An exposed helical surface that mixes nonpolar side chains with acids poses a chemical problem: a binder must shield the former from water without burying the latter unpartnered. Our target, a response regulator from an Armatimonadota bacterium, offers such a surface, and our binder is a nanobody. Every structure and outcome here is a computed prediction, with no affinity measurement behind it.

Target sequence: MSVPCRVLLVDDEEDACVVLGDVLECYGCEVRTVCDPAEALRIGSSETFDLVVLDIRMPEIDGIEVLRRIRSRGHREIVMLTGFIDDDLEAKARHEGAAAVLHKPVDVDALLARIDALRQETGRQA

Starting nanobody: DVQLQESGGGLVQAGGSLRLSCAASGSILSMYSVGWWRQAPGKEREFVARILSNGDIKLADSVKGRFTISIDSAENTLALQMNRLKPEDTAVYYCFALSGTLYWGQGTQVTVSS

Predicted structure:
Amino acid sequence: MSVPCRVLLVDDEEDACVVLGDVLECYGCEVRTVCDPAEALRIGSSETFDLVVLDIRMPEIDGIEVLRRIRSRGHREIVMLTGFIDDDLEAKARHEGAAAVLHKPVDVDALLARIDALRQETGRQA
Amino acid sequence: DVQLQESGGGLVQAGGSLRLSCAASGSILSMYSVGWWRQAPGKEREFVARILSNGDIKLADSVKGRFTISIDSAENTLALQMNRLKPEDTAVYYCFALSGTLYWGQGTQVTVSS
């Protein structure tokens, strides 16, 4: 039995977060869902995840700032979500260590593909 | 694109029953998750029930034992059977479906009078 993929979901759209988290749990992930960016900083700084899905926010907390603050914790992959088409923002996120920038509404197939890839890497190392 | 249309809402006395239906333009059985959320006047939207593609069912604690969620694959509809209704169940009920992305219906009003 393979080790479960630990996922942190950060998105202020609570209904979307809950719905997506349920599906990822069905896929065999251990999911931590956070709708409060300040709590996301605390959790992302104290726990290590295989995948962090992190919303980029403009008004209150910059998701790129969260990425910068948690990237050294050893998370295997951090993926950003954005509702904006902005090449400079996407480039900045990748520069700060994001593995990808995905656009809202979130594509479940894309997230599952990344989880599969992470599981495959773990299997090769074992 | 998935379009969702709720029906079956209305006025009912406390202790009564209602059955909500949600018709979908796409195959409900192919979706990762289908279910219901509700929003009472002056309150935040809250989870009610959902079915995952593997058949797993989850209900909110406040409705366990009273509500049942099911899929009619022949009619391609999602149903919510609501029994022993309470005034606290008064809300607009929204159907949702997660396919590649998340889709919402426009809502149906349920009013439970004492």

Numbering runs sequentially along each chain, without an antibody scheme. The nanobody's variable loops, CDR1 to CDR3, and part of its framework face the target's nonpolar Val19, Val23 and Val108 and its acidic Asp15, Asp22 and Asp109. Each design edits the running best, initially the starting nanobody.

## Design 1

With tyrosine 32 to methionine, serine 33 to glycine, and leucines 98 and 102 to isoleucine, predicted binding is far weaker. In the starting nanobody, Tyr32 of CDR1 lies against the target's Val23, Val108 and Leu112 and hydrogen-bonds to its Asp109, a bond methionine cannot replace. Leu98 of CDR3 covers the target's Val19, Val23 and Val108. No reliable placement emerges, so new contacts are unknown.

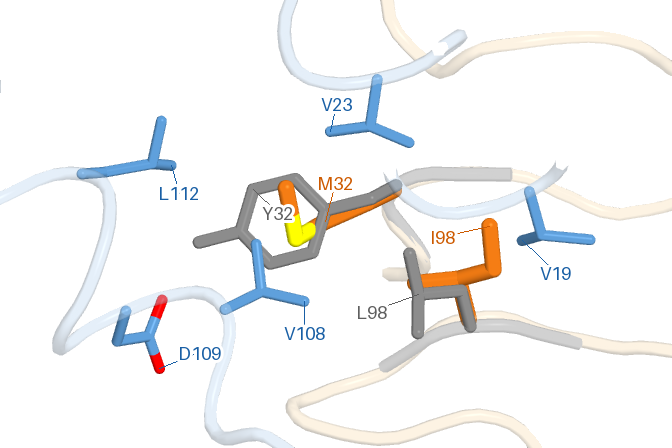
Tyrosine 32 to methionine and leucine 98 to isoleucine, overlaid on the earlier pose near target Val19, Val23 and Asp109, with old side chains gray, new ones orange and target residues blue. Throughout, dashed lines are the polar contacts of just the one model drawn; the description keeps to bonds found in a majority of the models.

## Design 2

Tyrosine 32 to arginine, leucine 52 to lysine and lysine 58 to leucine make the modelled interface deteriorate sharply, leaving its geometry uncertain. In CDR2, Leu52 rests against the target's Asp22 and Cys26, while Lys58 only grazes Asp22. Positive charge might seem suited to an acidic target, but here it replaces nonpolar contact surface.

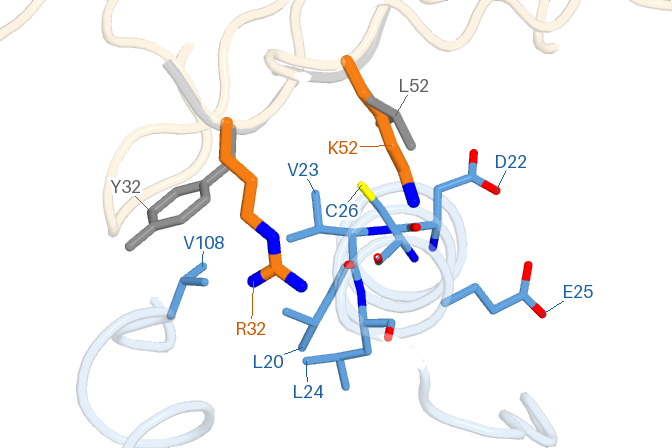
Tyrosine 32 to arginine and leucine 52 to lysine, overlaid on the earlier pose near target Asp22, Val23 and Cys26.

## Design 3

Combining arginine 50 to tryptophan, asparagine 54 to methionine and phenylalanine 96 to leucine, this design underperforms badly in silico. Arg50 of CDR2 forms a salt bridge with the target's Asp22, which tryptophan cannot do. That loss may explain why the complex no longer settles, although the edits also alter Asn54 beside target Cys26 and Phe96 on target Val19.

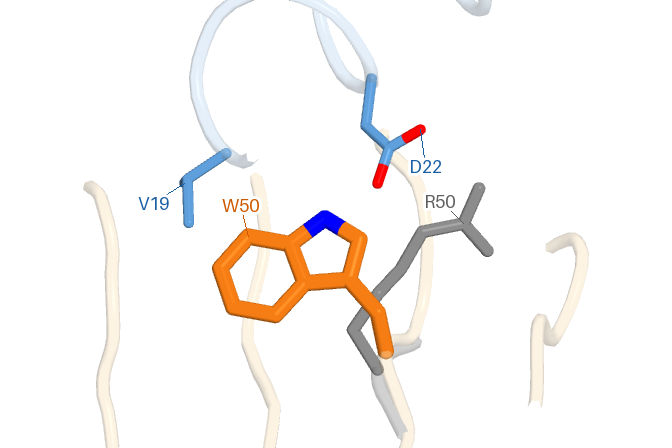
Arginine 50 to tryptophan, overlaid on the earlier pose near target Val19 and Asp22.

## Design 4

Serine 33 to lysine, lysine 58 to serine, phenylalanine 96 to tyrosine and leucine 98 to tyrosine give much weaker predicted binding. Ser33 only brushes the target's Val23, so lysine brings length and charge toward a nonpolar spot. Both tyrosines enlarge CDR3 residues that touch target Val19. Without a dependable model, these effects cannot be separated.

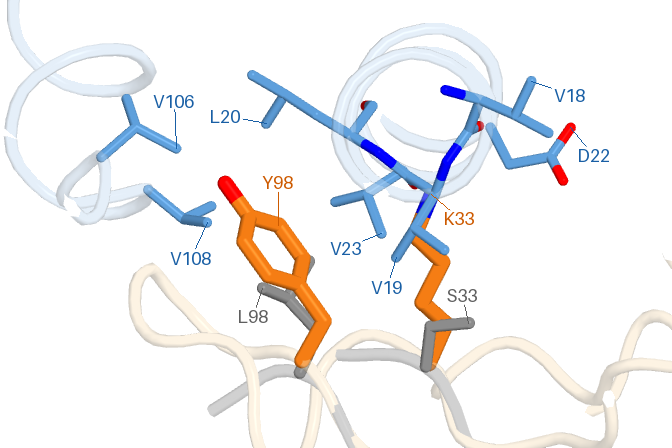
Leucine 98 to tyrosine and serine 33 to lysine, overlaid on the earlier pose near target Val19, Leu20 and Val23.

## Design 5

After tyrosine 32 to phenylalanine, serine 33 to tyrosine and glycine 100 to threonine, the modelled interface deteriorates greatly and cannot be placed with confidence. Phenylalanine lacks the hydroxyl that reaches the target's Asp109. Gly100 of CDR3 makes a backbone hydrogen bond with target Val108, and a branched side chain could hinder that close approach.

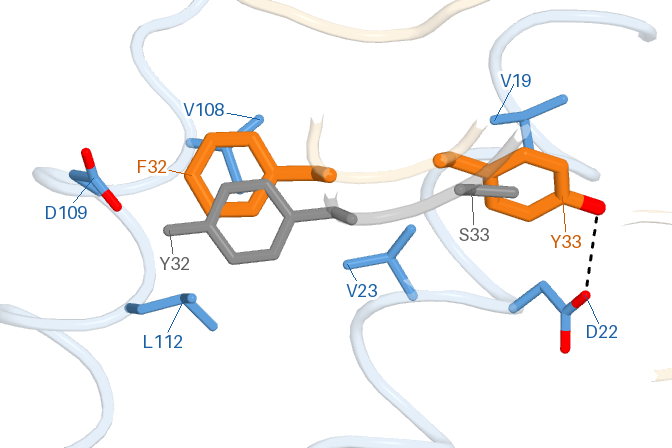
Tyrosine 32 to phenylalanine and serine 33 to tyrosine, with target Val23, Val108 and Asp109.

## Design 6

Leucine 52 to histidine, lysine 58 to glycine, phenylalanine 96 to leucine and leucine 102 to glycine underperform by a wide margin in silico. No clear binding geometry remains. Glycine removes the CDR3 side chain that meets the target's Ala16, and leucine offers target Val19 less surface, so thinner nonpolar coverage is a possible cause.

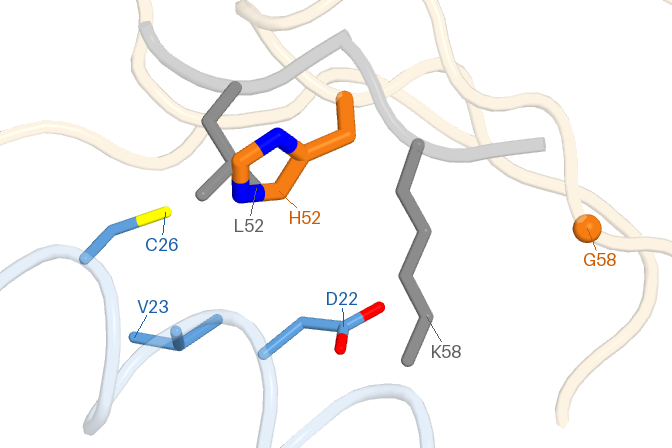
Leucine 52 to histidine and lysine 58 to glycine, with target Asp22, Val23 and Cys26.

## Design 7

With tyrosine 32 to lysine, lysine 58 to tyrosine, leucine 98 to valine and threonine 101 to glycine, predicted binding is again far weaker. Valine shortens the reach toward the target's valines, and glycine gives up Thr101's contact with target Pro105. The placement is too uncertain to show whether Lys32 finds target Asp109.

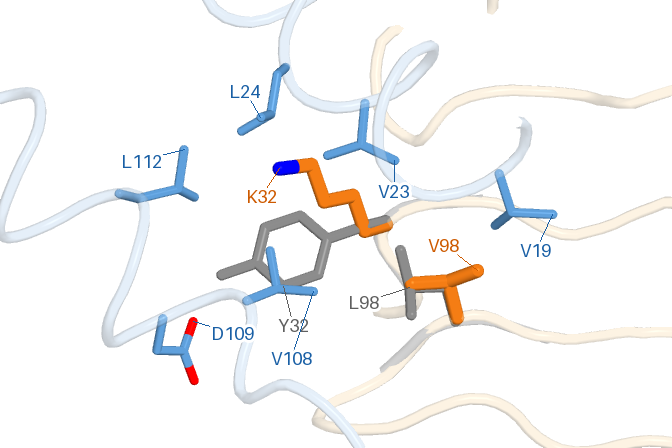
Tyrosine 32 to lysine and leucine 98 to valine, overlaid on the earlier pose near target Val19, Val23 and Asp109.

## Design 8

Tyrosine 32 to lysine, leucine 98 to arginine and serine 99 to valine cause a steep deterioration of the modelled interface. Ser99 has only marginal contact with the target's Val108, whereas Leu98 sits among target valines, which offer arginine no countercharge. Burying that charge is probably costly, though no trustworthy structure confirms it.

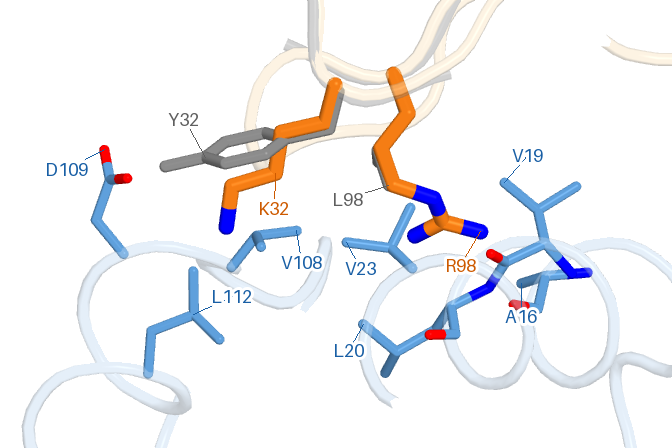
Tyrosine 32 to lysine and leucine 98 to arginine, overlaid on the earlier pose near target Val19, Val108 and Asp109.

## Design 9

Given tyrosine 32 to histidine, serine 33 to phenylalanine and leucine 98 to lysine, the nanobody underperforms severely in silico. Its position is unresolved. Lysine again aims a charge at the target's valines, while phenylalanine may crowd target Val23.

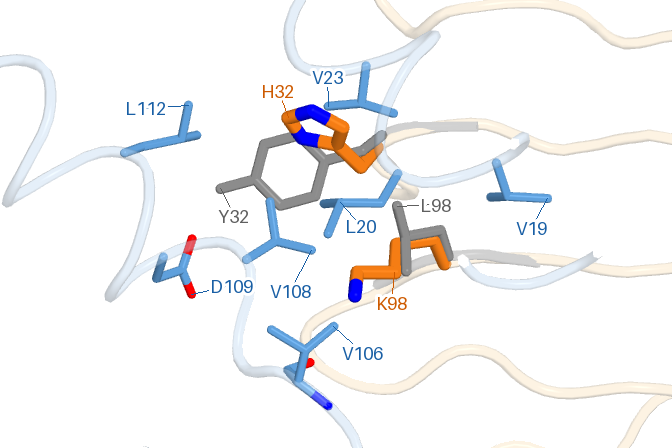
Tyrosine 32 to histidine and leucine 98 to lysine, overlaid on the earlier pose near target Val19, Val23 and Asp109.

## Design 10

Leucine 52 to phenylalanine, phenylalanine 96 to isoleucine, leucine 98 to serine and leucine 102 to lysine leave predicted binding much weaker, with no convincing complex. The CDR3 edits all shrink or add polarity to side chains covering the target's Ala16 and Val19, plausibly exposing that helix to water.

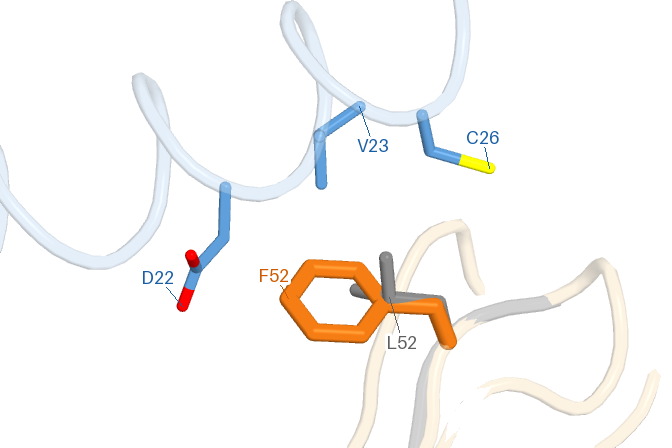
Leucine 52 to phenylalanine, overlaid on the earlier pose near target Asp22, Val23 and Cys26.

## Design 11

With tyrosine 32 to isoleucine, leucine 52 to tyrosine, phenylalanine 96 to leucine and glycine 100 to methionine, the modelled interface deteriorates drastically. Isoleucine cannot hydrogen-bond to the target's Asp109, and methionine adds bulk where the two backbones meet. Either could explain the lack of a credible fit.

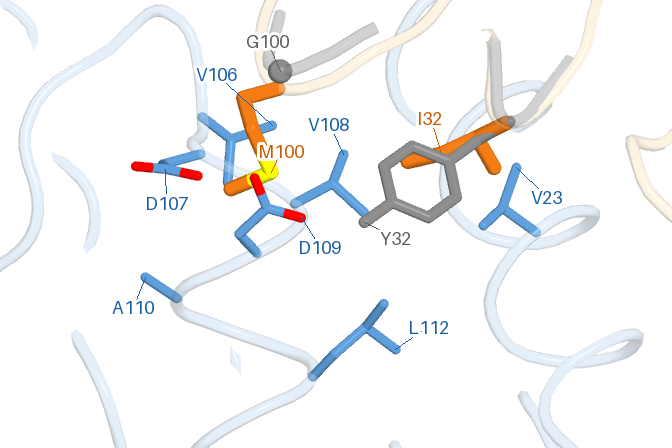
Tyrosine 32 to isoleucine and glycine 100 to methionine, overlaid on the earlier pose near target Val106, Val108 and Asp109.

## Design 12

Tyrosine 32 to histidine, phenylalanine 96 to glutamate, serine 99 to valine and leucine 102 to tyrosine yield weaker predicted binding. His32 keeps the hydrogen bond to the target's Asp109 but no longer reaches Leu112. Tyr102 still meets target Ala16, and Val99 stays peripheral. Glu96 nearly loses target Val19, as one might expect of a charge facing hydrocarbon.

Binder Arg50 gains contact with that valine, but in the framework Trp37 leaves target Val18 and Arg45 loses its salt bridge to target Asp15. The starting nanobody remains the running best.

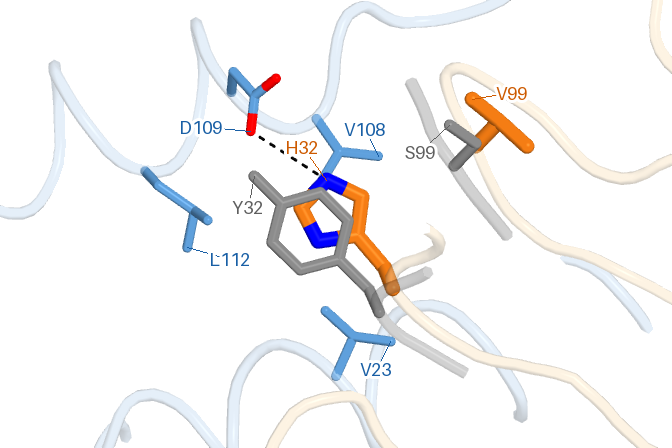
Tyrosine 32 to histidine and serine 99 to valine, with target Val23, Val108 and Asp109.

## Design 13

Carrying leucine 52 to methionine, leucine 98 to tyrosine and serine 99 to leucine, this design outperforms the running best in silico and replaces it. Flexible Met52 adds the target's Val23 to its contacts with Asp22 and Cys26. Tyr98 keeps target Val19 and trades Val23 and Val108 for Leu20, while Leu99 merely skims target Pro105.

Gly100's backbone bond moves from target Val108 to Val106, and Leu102 spreads onto target Asp15 and Val19. Tyr32 loses target Leu112, and Trp37 loses target Asp15. Fuller coverage of the helix may explain the gain, but no edit earns individual credit. Since Tyr98 also appears in design 4, its effect evidently depends on its companions.

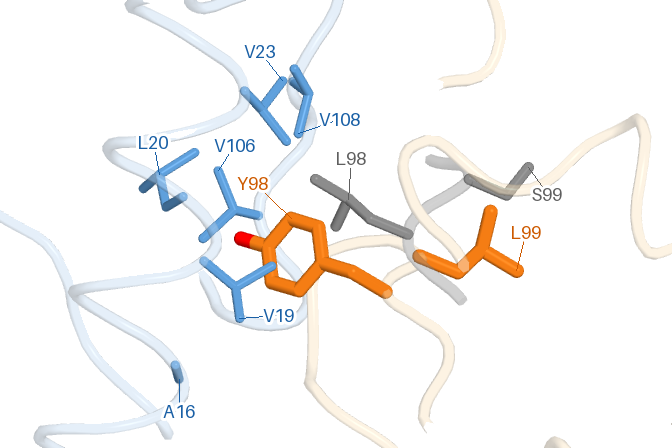
Leucine 98 to tyrosine and serine 99 to leucine, with target Val19, Leu20 and Val23.

## Design 14

Tyrosine 32 to arginine, aspartate 56 to threonine and leucine 102 to glutamine make predicted binding far weaker, and none is kept. Asp56 of CDR2 hardly reaches the target's Cys26. More likely causes are the loss of Tyr32's ring against target Val108 and a polar amide facing target Ala16 and Val19, but the model is too uncertain to tell.

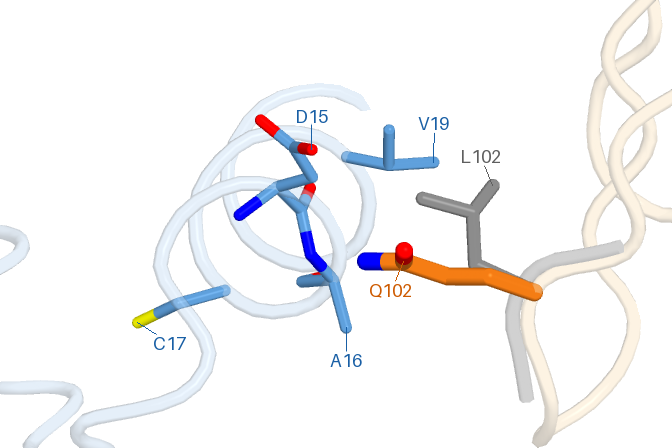
Leucine 102 to glutamine, overlaid on the earlier pose near target Asp15, Ala16 and Val19.

## Design 15

With serine 53 to isoleucine, aspartate 56 to asparagine, phenylalanine 96 to tyrosine and threonine 101 to serine, the modelled interface improves, giving a new running best. Tyr96 preserves the aromatic contact with the target's Val19, and Asn56 stays at the edge of target Cys26. Ile53 loses serine's faint touch on target Tyr27, and Ser101 draws back from target Pro105. These contacts do not explain the gain, though removing a negative charge near an acidic surface could help.

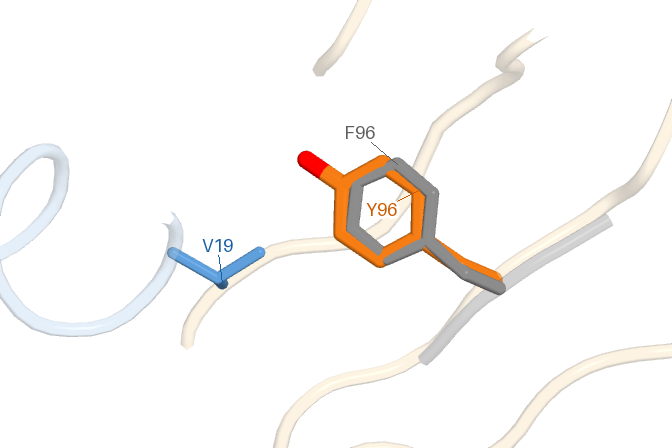
Phenylalanine 96 to tyrosine, with target Val19.

## Design 16

Serine 33 to isoleucine, methionine 52 to leucine, tyrosine 96 to phenylalanine and leucine 99 to aspartate underperform in silico and are dropped. Ile33 makes firmer contact with the target's Val19 and Val23. However, Leu52 retains only target Cys26, Phe96 loosens from target Val19, and Asp99 brings negative charge to the fringe of target Val106. The losses seem to outweigh the added contact.

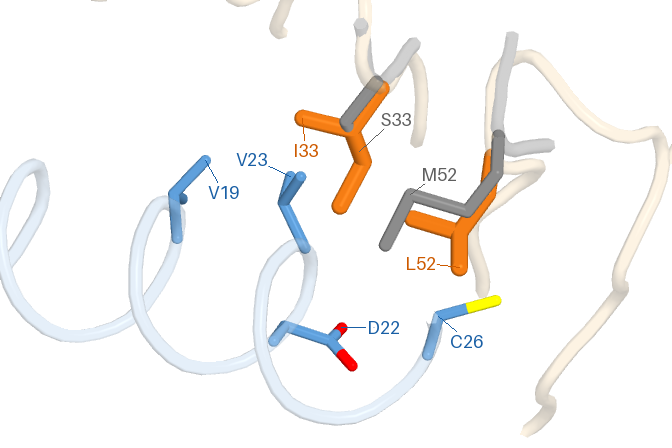
Methionine 52 to leucine and serine 33 to isoleucine, with target Val19, Asp22, Val23 and Cys26.

## Design 17

After tyrosine 32 to lysine, methionine 52 to leucine, tyrosine 96 to phenylalanine and tyrosine 98 to valine, predicted binding is weaker. Lys32 forms a salt bridge with the target's Asp109 and adds contacts with its Tyr27 and Leu112. Phe96 still meets target Val19, and binder Trp37 and Asn54 gain contacts too.

Yet Leu52 loses target Val23, and Val98 exchanges target Val19 and Leu20 for Val23 and Val108. Gly100's bond to target Val106 disappears, as does Leu102's contact with target Asp15. A new salt bridge apparently does not make up for these losses, and the running best stands.

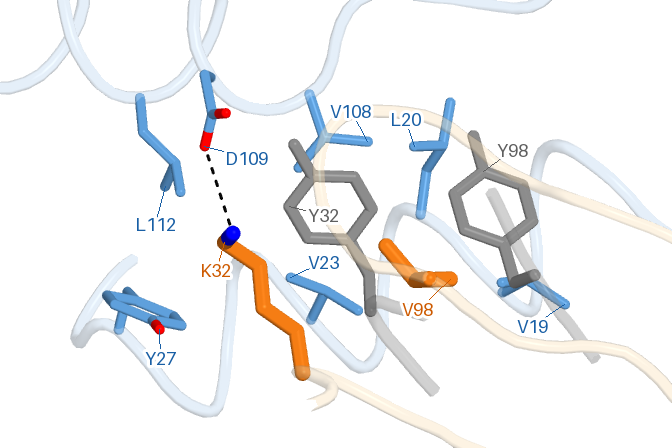
Tyrosine 32 to lysine and tyrosine 98 to valine, with target Val19, Leu20, Val108 and Asp109.

## What the target wants

The overall best is design 15, which also carries the edits of design 13. Its predicted binding is far stronger than the starting nanobody's, although confidence in the modelled interface is only moderate.

Final nanobody: DVQLQESGGGLVQAGGSLRLSCAASGSILSMYSVGWWRQAPGKEREFVARIMINGNIKLADSVKGRFTISIDSAENTLALQMNRLKPEDTAVYYCYAYLGSLYWGQGTQVTVSS

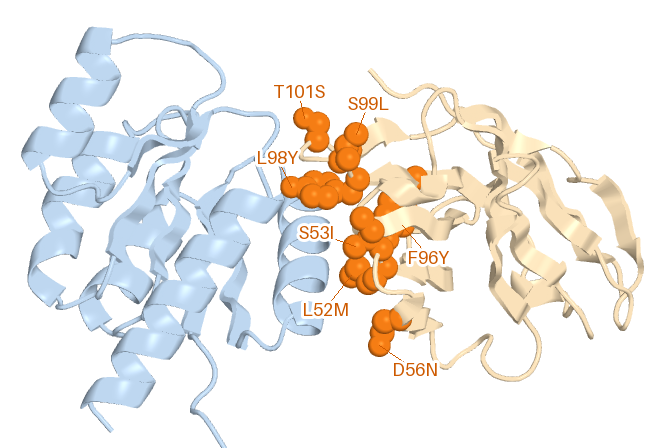
The final complex, with the target pale blue, the binder pale orange and side chains that differ from the start as orange spheres.

Because edits always come in groups, the lessons for single positions are inferences. The predictions favor broad nonpolar coverage of the target's helix: aromatic Tyr96 and Tyr98 over Val19, with Tyr98 reaching Leu20, flexible Met52 across Val23 and Cys26, and Leu102 over Ala16 and Val19. The binder's framework tryptophans 37 and 104 flank these contacts at target Val18 and Asp15.

Around that patch, the predictions favor keeping polar partners: Arg50 for target Asp22, Tyr32 for target Asp109, and a small Gly100 whose backbone bonds to target Val106. Histidine or lysine at binder position 32 can also engage the acid, but no design replacing that tyrosine comes out ahead. Avoid charges at binder positions 96 and 98, polar replacements for Leu102, bulk at position 100 and the loss of Arg50.